Target, the hypervirulence associated protein TUDOR domain-containing protein from Enterobacter cloacae complex: MEFKKGDVVTWSSQAAGSWKTKTGVITEVWEYKKQTRYTVKVDPKEGSTAKPKFYYPRTSALQKVS
Binder, a nanobody numbered straight through from its first residue, the first parent sequence: DVQLVESGGGLVQAGGSLRVSCAASGRGFIIIAMGWFRQAPGKEREFVAAIRWPGGSTYYADSVKGRFTISRDSAKNTVYLQMNSLKPEDTAVYYCAAEVLSEDDYDYGGVGFDYWGQGTQVTVSS

Modelled complex:
């Protein structure tokens, strides 16, 4: 499955024995060693002064949010 | 582990040009962005220019727009800064910086420039 710039995606990863789920918007589509990679921008919680964070999950971890 | 090595600094008369370069070396990393910062004596380090590896987008401080051009050679993991119409106020140590991702990291976000070079002196005489 391929995603495009602007897609809202979600993925989960395991840290310290618990799953963490992130949701963000794809801002860049690029290739590394012939594999498609994605830049995903995750905005902070509403009301927070934190800056957005950028993540680089592999394609196999991503699900599109319908 | 990433090492950044700058080159090309020197002394130039006002109105002149210089090109500085920075090569990233090491194993197991993916470059996300490289850029340049500068620090004059008695001043805080300031952003000059950056280029993202994905997509090639470029960013410039207002003080250098139209005079400086950042570019890259992705095959060599090298960033260049072409500095034209130099002014005495451009005198500073210019530091290369990089934001990278480990090839083995699937989920870590970049938080800005994590690696820094040793700096190269640029001096612009009036």
């Amino acid at each position: 499955m391929e995603f495009k710039k602007g897609d809202v995606v979600t993925w989960s990863s395991q840290a310290a024995g618990s799953w963490k789920t992130k949701t963000g918007v794809i801002t860049e589509v690029w290739e590394y060693k012939k594999q498609t990679r994605y830049t995903v921008k995750v905005d902070p919680k509403e009301g927070s002064t934190a800056k957005p964070k950028f993540y680089y999950p592999r394609t196999s971890a991503l699900q599109k949010v319908s | 582990d990433v090492q950044l090595v700058e080159s090309g600094g020197g002394l130039v008369q006002a109105g002149g040009s210089l090109r500085v370069s920075c090569a990233a070396s090491g194993r197991g990393f993916i470059i996300i962005a490289m850029g340049w910062f500068r620090q004059a004596p008695g001043k805080e380090r300031e952003f000059v220019a950056a280029i993202r590896w994905p997509g090639g987008s470029t960013y410039y401080a207002d003080s250098v727009k139209g005079r400086f051009t950042i570019s890259r050679d992705s095959a060599k993991n090298t960033v260049y800064l072409q500095m034209n119409s130099l002014k005495p106020e451009d005198t500073a140590v210019y530091y290369c910086a990089a934001e990278v991702l480990s090839e083995d990291d699937y989920d870590y976000g970049g938080v800005g420039f994590d690696y820094w070079g040793q700096g190269t002196q640029v001096t612009v005489s009036s």
Every structure and binding effect below is computed, not measured, and any of them could be wrong.

Q: In what direction, if any, would G110H move binding to the target?
A: Upward, by a large predicted margin. Position 110 is in CDR3, where the glycine's backbone hydrogen-bonds with the backbone of the target's F54. H110 keeps that bond and adds side-chain contact with the target's Y56. The gain probably reflects the aromatic surface that glycine lacks. It comes even though D107 loses its modelled links to the target's W11 and K22. G110H joins the parent sequence.

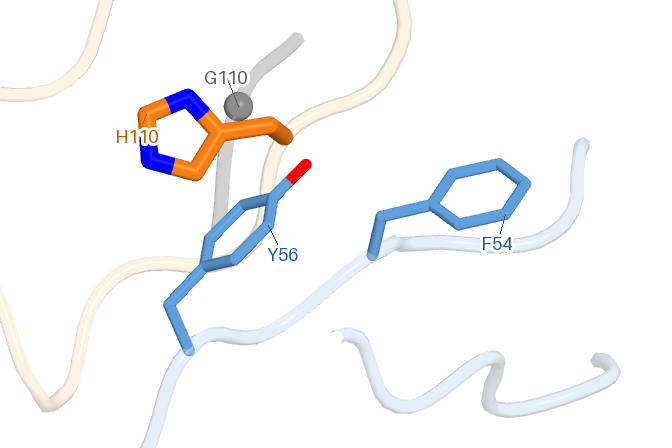
G110H in close-up, with the old residue gray, the new one orange and the target's F54 and Y56 blue. In every panel, a dashed line is a polar contact in that particular model; some don't hold up in repeat predictions, and the text doesn't count them.

Q: Take L101Q, Y106H and Y108W together. How does this triple mutation look for binding?
A: Poor; binding is predicted to deteriorate severely. All three sit in CDR3. In the parent sequence, L101 rests against the target's Y56, Y106 lies against R37, P57 and R58, and Y108 only grazes F54 and Y55. The triple mutant has no reliable modelled placement, so its new contacts can't be read. Swapping greasy L101 for polar glutamine may hurt, but the trial can't separate the three. The parent sequence stays.

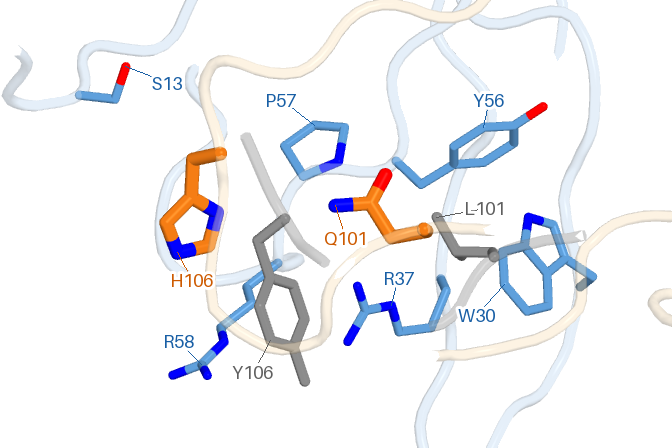
L101Q and Y106H in close-up, with target residues including W30, R37, Y56 and P57.

Q: Can F29M, I32V and D105S, made together, be regarded as beneficial for engagement of the target?
A: No, the combination is predicted to be detrimental, by a plain margin. In CDR1, V32 still covers the target's W30 and Y56 as I32 did, while M29 loses a faint contact with Y32. In CDR3, D105 gives up its backbone hydrogen bond to the target's R37, and S105 finds no steady partner. That lost bond may contribute, but no single mutation can be blamed. None is kept.

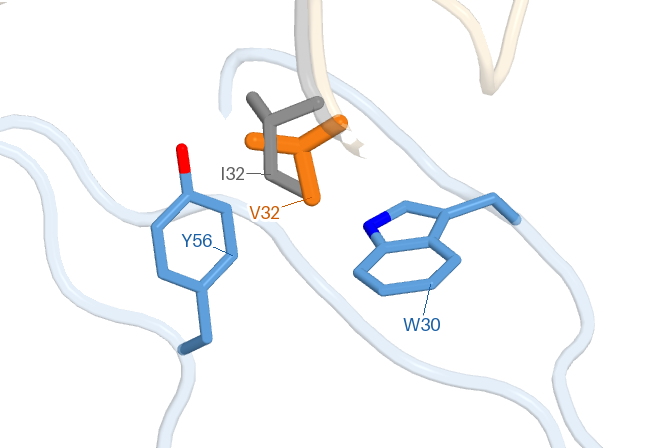
I32V in close-up, with the target's W30 and Y56.

Q: Imagine a version of this binder that differs from the parent sequence only by R52S. How would its affinity for the target compare?
A: Plainly lower than the parent's, by prediction. R52, in CDR2, forms a salt bridge with the target's E28 and a hydrogen bond to Y56. S52 keeps only a hydrogen bond to E28, and nearby P54 loses its contact with E28 too. The likely reason is charge: serine is short and neutral, so it can't replace arginine's pairing with an acidic residue. R52 stays.

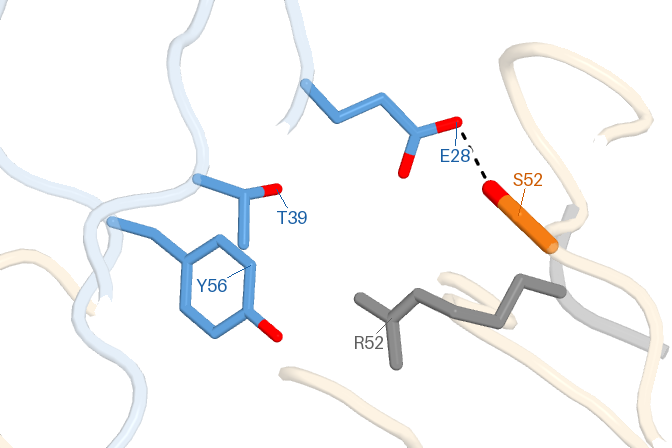
R52S in close-up, with the target's E28, T39 and Y56.

Q: Would E103S, Y108Q and G109Y together leave the binder binding the target any differently from the parent sequence?
A: Yes, far more weakly, according to the prediction. These are CDR3 positions. E103 is the busiest of them, with a hydrogen bond to the target's Y32 and a salt bridge with K33; Y108 and G109 make only glancing contact. Serine has no charge to offer K33, which may be part of the loss. The mutant's placement is unreliable, however, and the three effects can't be split. The parent sequence is unchanged.

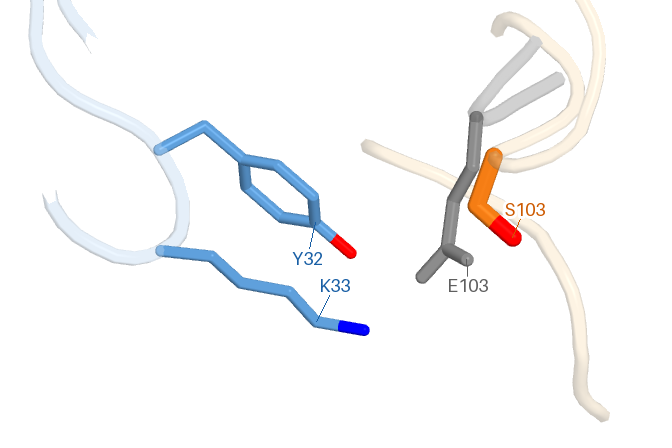
E103S laid onto the earlier design's pose, with the target's Y32 and K33.

Q: How would Y106M change the interaction with the target?
A: It would weaken it greatly, the prediction says. Y106, in CDR3, lies against the target's R37, P57 and R58. Methionine is also bulky and largely greasy, but it has no aromatic ring, and that loss may matter here. The model gives M106 no dependable position, so the contacts don't explain why the drop is so large. Y106 remains.

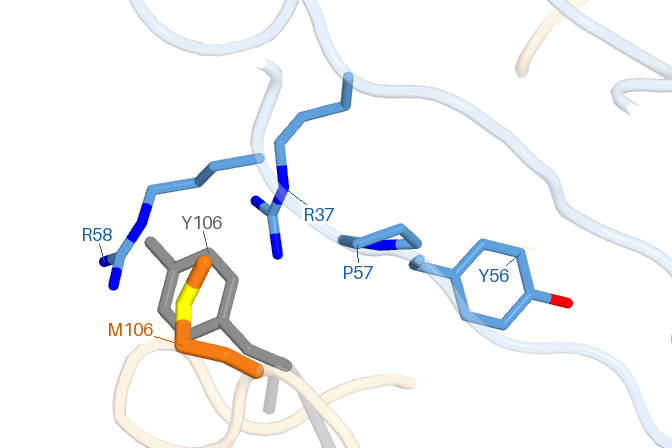
Y106M in close-up, with the target's R37, Y56, P57 and R58.

Q: In what direction, if any, would Y108W move binding to the target?
A: Downward, and by a large predicted amount. Y108 only grazes the target's F54 and Y55, so there is little contact to lose. Tryptophan's extra bulk may be hard to accommodate at this point in CDR3, though the unreliable model of the mutant can't confirm it. This mutation alone is enough for a large predicted loss, which makes it a suspect in the earlier triple with L101Q and Y106H. Y108 stays.

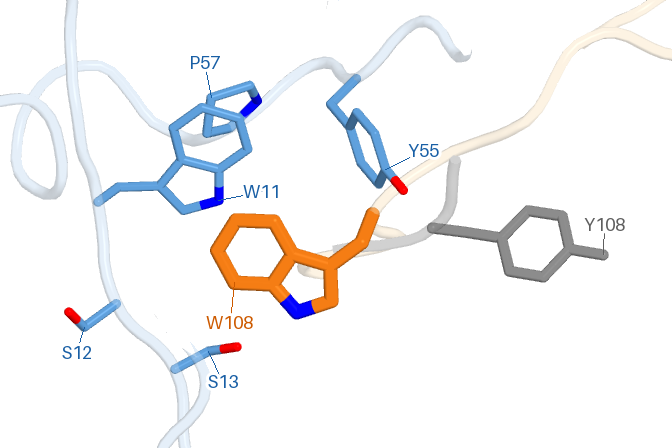
Y108W in close-up, with target residues including W11, S13, Y55 and P57.

Q: How does I32K look for binding?
A: Poor; binding is predicted to deteriorate sharply. I32, in CDR1, sits against two aromatic residues of the target, W30 and Y56. Lysine puts a positive charge where a greasy side chain had been, and that mismatch is the probable cause. No trustworthy placement emerges for K32. The parent sequence keeps I32.

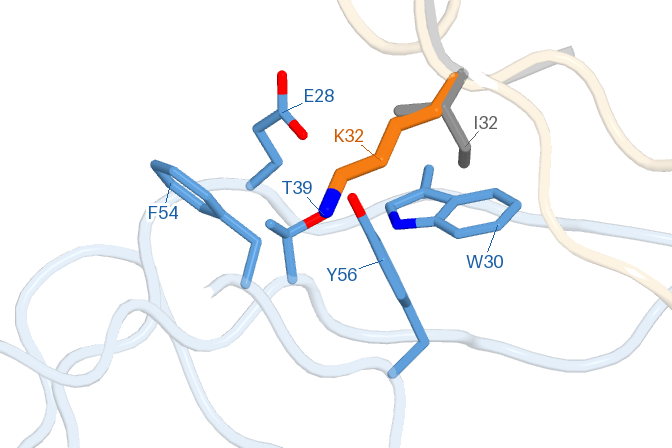
I32K laid onto the earlier design's pose, with target residues including E28, W30 and Y56.

Q: Can the pair I32V and E103R be regarded as beneficial for engagement of the target?
A: No, it is predicted to be detrimental, to a plain degree. V32 keeps the contacts with the target's W30 and Y56. E103, by contrast, loses its hydrogen bond to Y32 and its salt bridge with K33, and R103 makes no lasting contact. Arginine would set positive charge against positive K33, a likely reason for the drop, though the pair isn't tested apart. L101 gains contact with W30, which doesn't rescue the design. Neither mutation is kept.

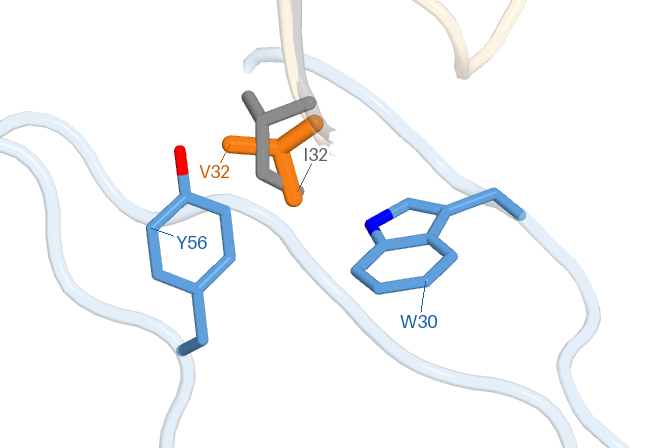
I32V in close-up, with the target's W30 and Y56.

Q: Imagine a version of this binder that differs from the parent sequence only by I32M. How would its affinity for the target compare?
A: Comparable, with roughly no predicted change. M32 covers the same target residues, W30 and Y56, as I32 does. Both side chains are uncharged and greasy, which probably explains the tie. V111 also picks up contact with the target's K51, without visible benefit. The mutation isn't carried forward.

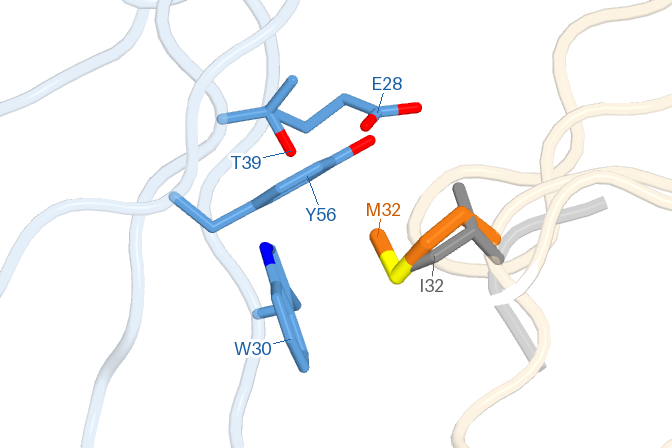
I32M in close-up, with the target's E28, W30, T39 and Y56.

Q: Would I30S, R52M and D107A together leave the binder binding the target any differently from the parent sequence?
A: Yes, much more weakly, by prediction. I30 in CDR1 rests on the target's W30 and Y32, R52 in CDR2 pairs with E28, and D107 in CDR3 sits against S13. The trio removes a greasy side chain and two charges, so a loss is understandable. With no reliable placement for the mutant, the blame can't be divided. All three original residues stay.

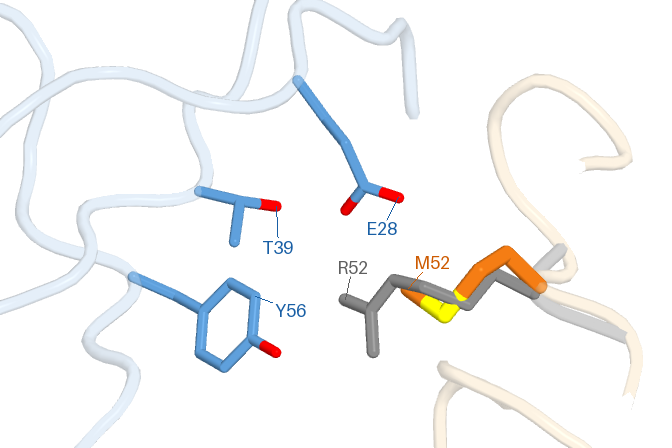
R52M laid onto the earlier design's pose, with the target's E28, T39 and Y56.

Q: How would P54H and Y108S, made together, change the interaction with the target?
A: They would strengthen it, to a plain degree, the prediction says. H54, in CDR2, keeps contact with the target's W30 but loses E28, and R52 loses its packing against E28 as well. S108 grazes F54 and Y55 just as Y108 did. The contacts therefore don't explain the gain, and neither mutation can claim it. Both join G110H in the parent sequence.

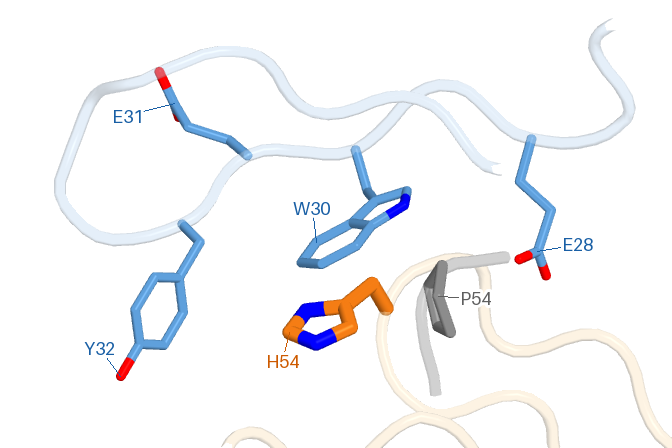
P54H in close-up, with the target's E28, W30, E31 and Y32.

Q: In what direction, if any, would Y106K, S108P and G109N together move binding to the target?
A: Downward, by a large predicted margin. K106 gives up the target's R37 and P57 and merely brushes R58; positive lysine near positive arginine is a plausible problem. Yet P108 gains contact with Y56, N109 with Y55, and D107 hydrogen-bonds to S13. Added contacts clearly don't guarantee a better prediction. The three can't be ranked by blame, and none is kept.

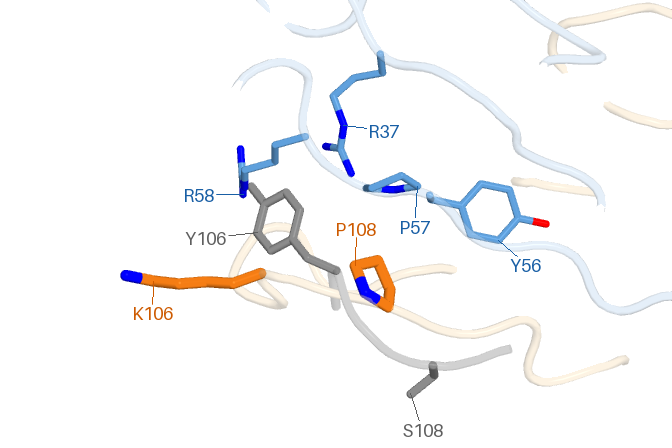
Y106K and S108P in close-up, with the target's R37, Y56, P57 and R58.

Q: How does the pair I30L and V111D look for binding?
A: Poor; binding is predicted to deteriorate, plainly but not drastically. L30 keeps I30's contacts with the target's W30 and Y32. In CDR3, V111 had rested against K53; D111 instead makes a backbone hydrogen bond to K51. The lost side-chain packing makes V111D the likelier culprit, but the trial doesn't isolate it. The parent sequence stays.

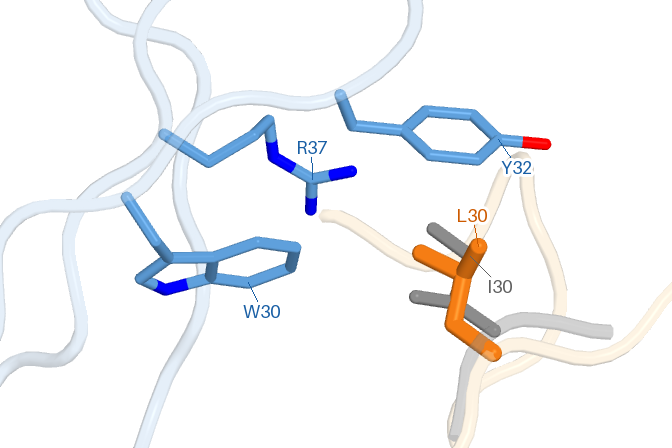
I30L in close-up, with the target's W30, Y32 and R37.

Q: Can Y106D and D107T, as a pair, be regarded as beneficial for engagement of the target?
A: No, the pair is predicted to be plainly detrimental. D106 trades tyrosine's broad contact with the target's R37, P57 and R58 for a salt bridge with R58. T107 leaves S13 and only skims Y55. The new charge pairing may not repay what the two positions give up together, and their shares remain unknown. Neither is carried forward.

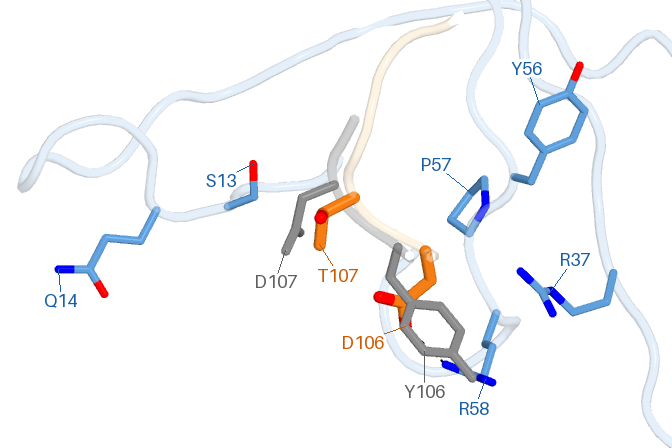
Y106D and D107T in close-up, with target residues including S13, R37, P57 and R58.

Q: Imagine a version of this binder that differs from the parent sequence only by I32M, L101W and Y106D. How would its affinity for the target compare?
A: Higher than the parent's, by a plain predicted margin. The binder shifts in its modelled pose. M32 still covers the target's W30 and Y56, while W101 reaches W30, Y32, R37 and Y56, where L101 met only Y56. D106 now just grazes Q14 and A15. R52 gains contact with F54 and recovers contacts with E28 and Y56. Tryptophan's large aromatic surface is a likely contributor, but the three aren't separated. All enter the parent sequence.

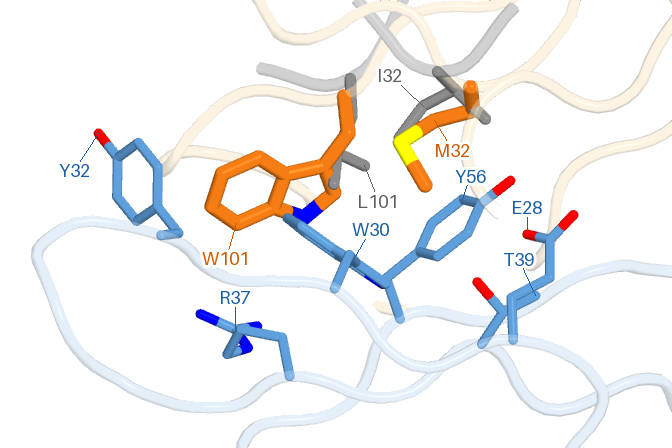
L101W and I32M in close-up, with target residues including W30, Y32, R37 and Y56.

Q: Would M32K and R52Y together leave the binder binding the target any differently from the parent sequence?
A: Yes, far more weakly, by prediction. M32 covers the target's W30 and Y56, and R52 pairs with E28. The mutations put a charge at the greasy position and take one from the position facing an acid, a probable double mismatch. The mutant's placement is unreliable, and the pair isn't separated. M32 and R52 stay.

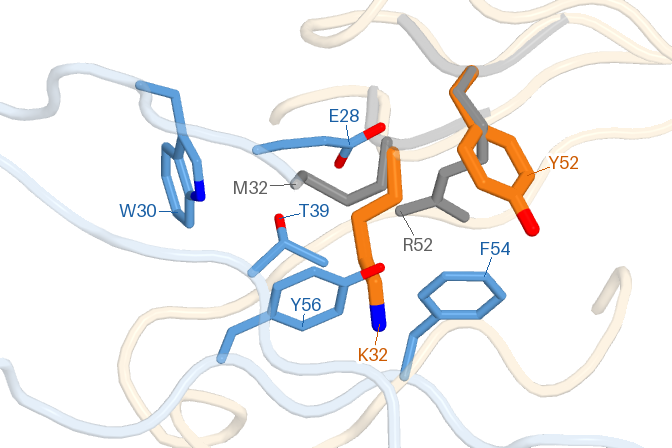
M32K and R52Y laid onto the earlier design's pose, with target residues including E28, W30, F54 and Y56.

Q: How would M32I and D107I, made together, change the interaction with the target?
A: They would weaken it greatly, the prediction says. In the shifted pose, D107 hydrogen-bonds to the target's W11 and S13 and forms a salt bridge with K22. Isoleucine can do neither with its side chain, so D107I is the stronger suspect, especially as isoleucine and methionine tied at position 32 in an earlier parent. That comparison predates the shift, so it isn't proof. Both mutations are dropped.

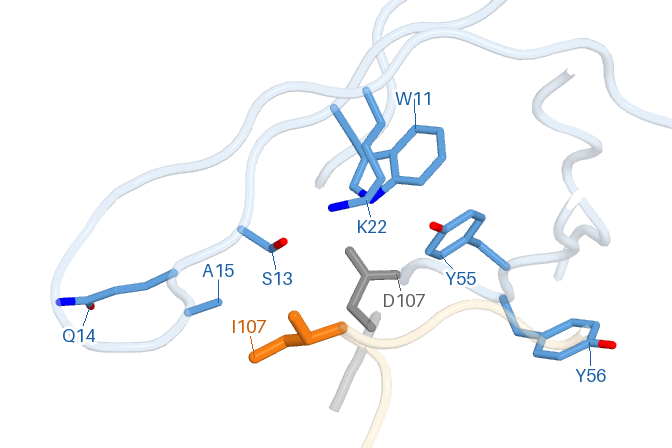
D107I in close-up, with target residues including W11, S13, K22 and Y55.

Q: In what direction, if any, would R52S and D107S together move binding to the target?
A: Downward, by a large predicted margin. Serine is polar but uncharged, so it can't keep R52's salt bridge with the target's E28 or D107's with K22. Losing both charges probably explains much of the fall. R52S alone was already predicted to be harmful in an earlier parent; D107S has no trial of its own. The parent sequence stands.

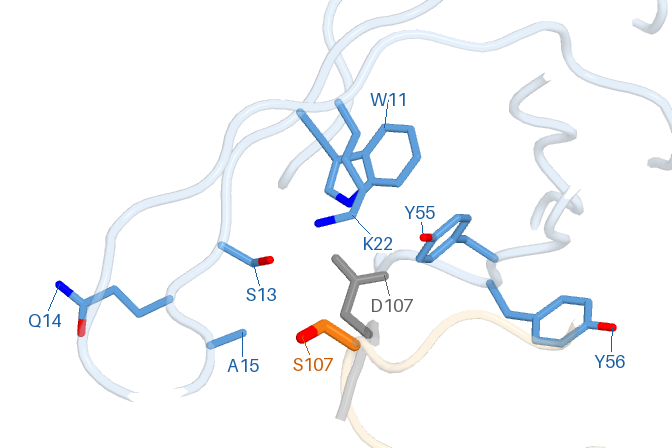
D107S in close-up, with target residues including W11, S13, K22 and Y55.

Q: Which design finishes as the overall best, and how does it compare with the first?
A: It is the parent sequence carrying I32M, P54H, L101W, Y106D, Y108S and G110H, and its predicted binding is far stronger than that of the first design.
Final binder sequence: DVQLVESGGGLVQAGGSLRVSCAASGRGFIIMAMGWFRQAPGKEREFVAAIRWHGGSTYYADSVKGRFTISRDSAKNTVYLQMNSLKPEDTAVYYCAAEVWSEDDDDSGHVGFDYWGQGTQVTVSS

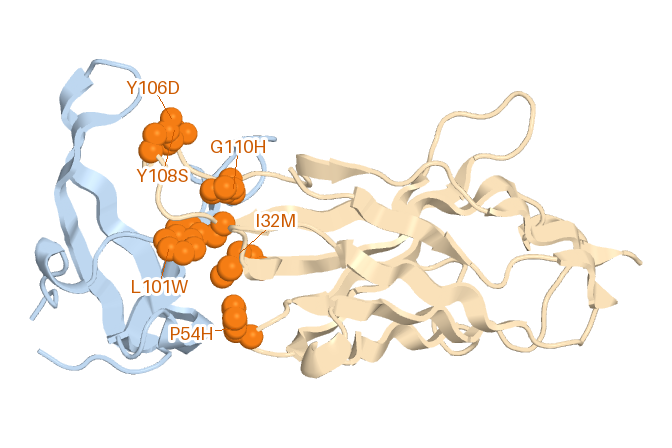
The whole final complex, with the target pale blue, the binder pale orange and the side chains that differ from the start as orange spheres.

Q: What does this target want from a binder?
A: The predictions favor greasy and aromatic side chains over the target's aromatic patch, W30, Y32 and Y56, with matched charges around it. Position 32 wants an uncharged, greasy residue: isoleucine and methionine tie, while lysine fails alone. Position 30 looks similar, though it was only changed in combinations. Tryptophan at 101 suits the same patch, with its share of the predicted gain unproven.

Position 52 favors arginine, facing the target's E28; serine there is predicted to be harmful by itself. Position 103 favors glutamate, facing K33, and position 107 favors aspartate, facing K22, but both lessons rest on combined mutations. Histidine at 110 has the clearest support, as a large predicted gain from a single change.

Position 106 depends on its surroundings. Methionine fails alone in place of tyrosine, yet aspartate is accepted alongside M32 and W101 after the pose shifts. At 108, avoid tryptophan; serine is tolerated in a winning pair with H54. Above all, the predictions favor avoiding charge on the greasy patch, neutral or like-charged replacements where a salt bridge stands, and the assumption that more contacts bring a better predicted affinity.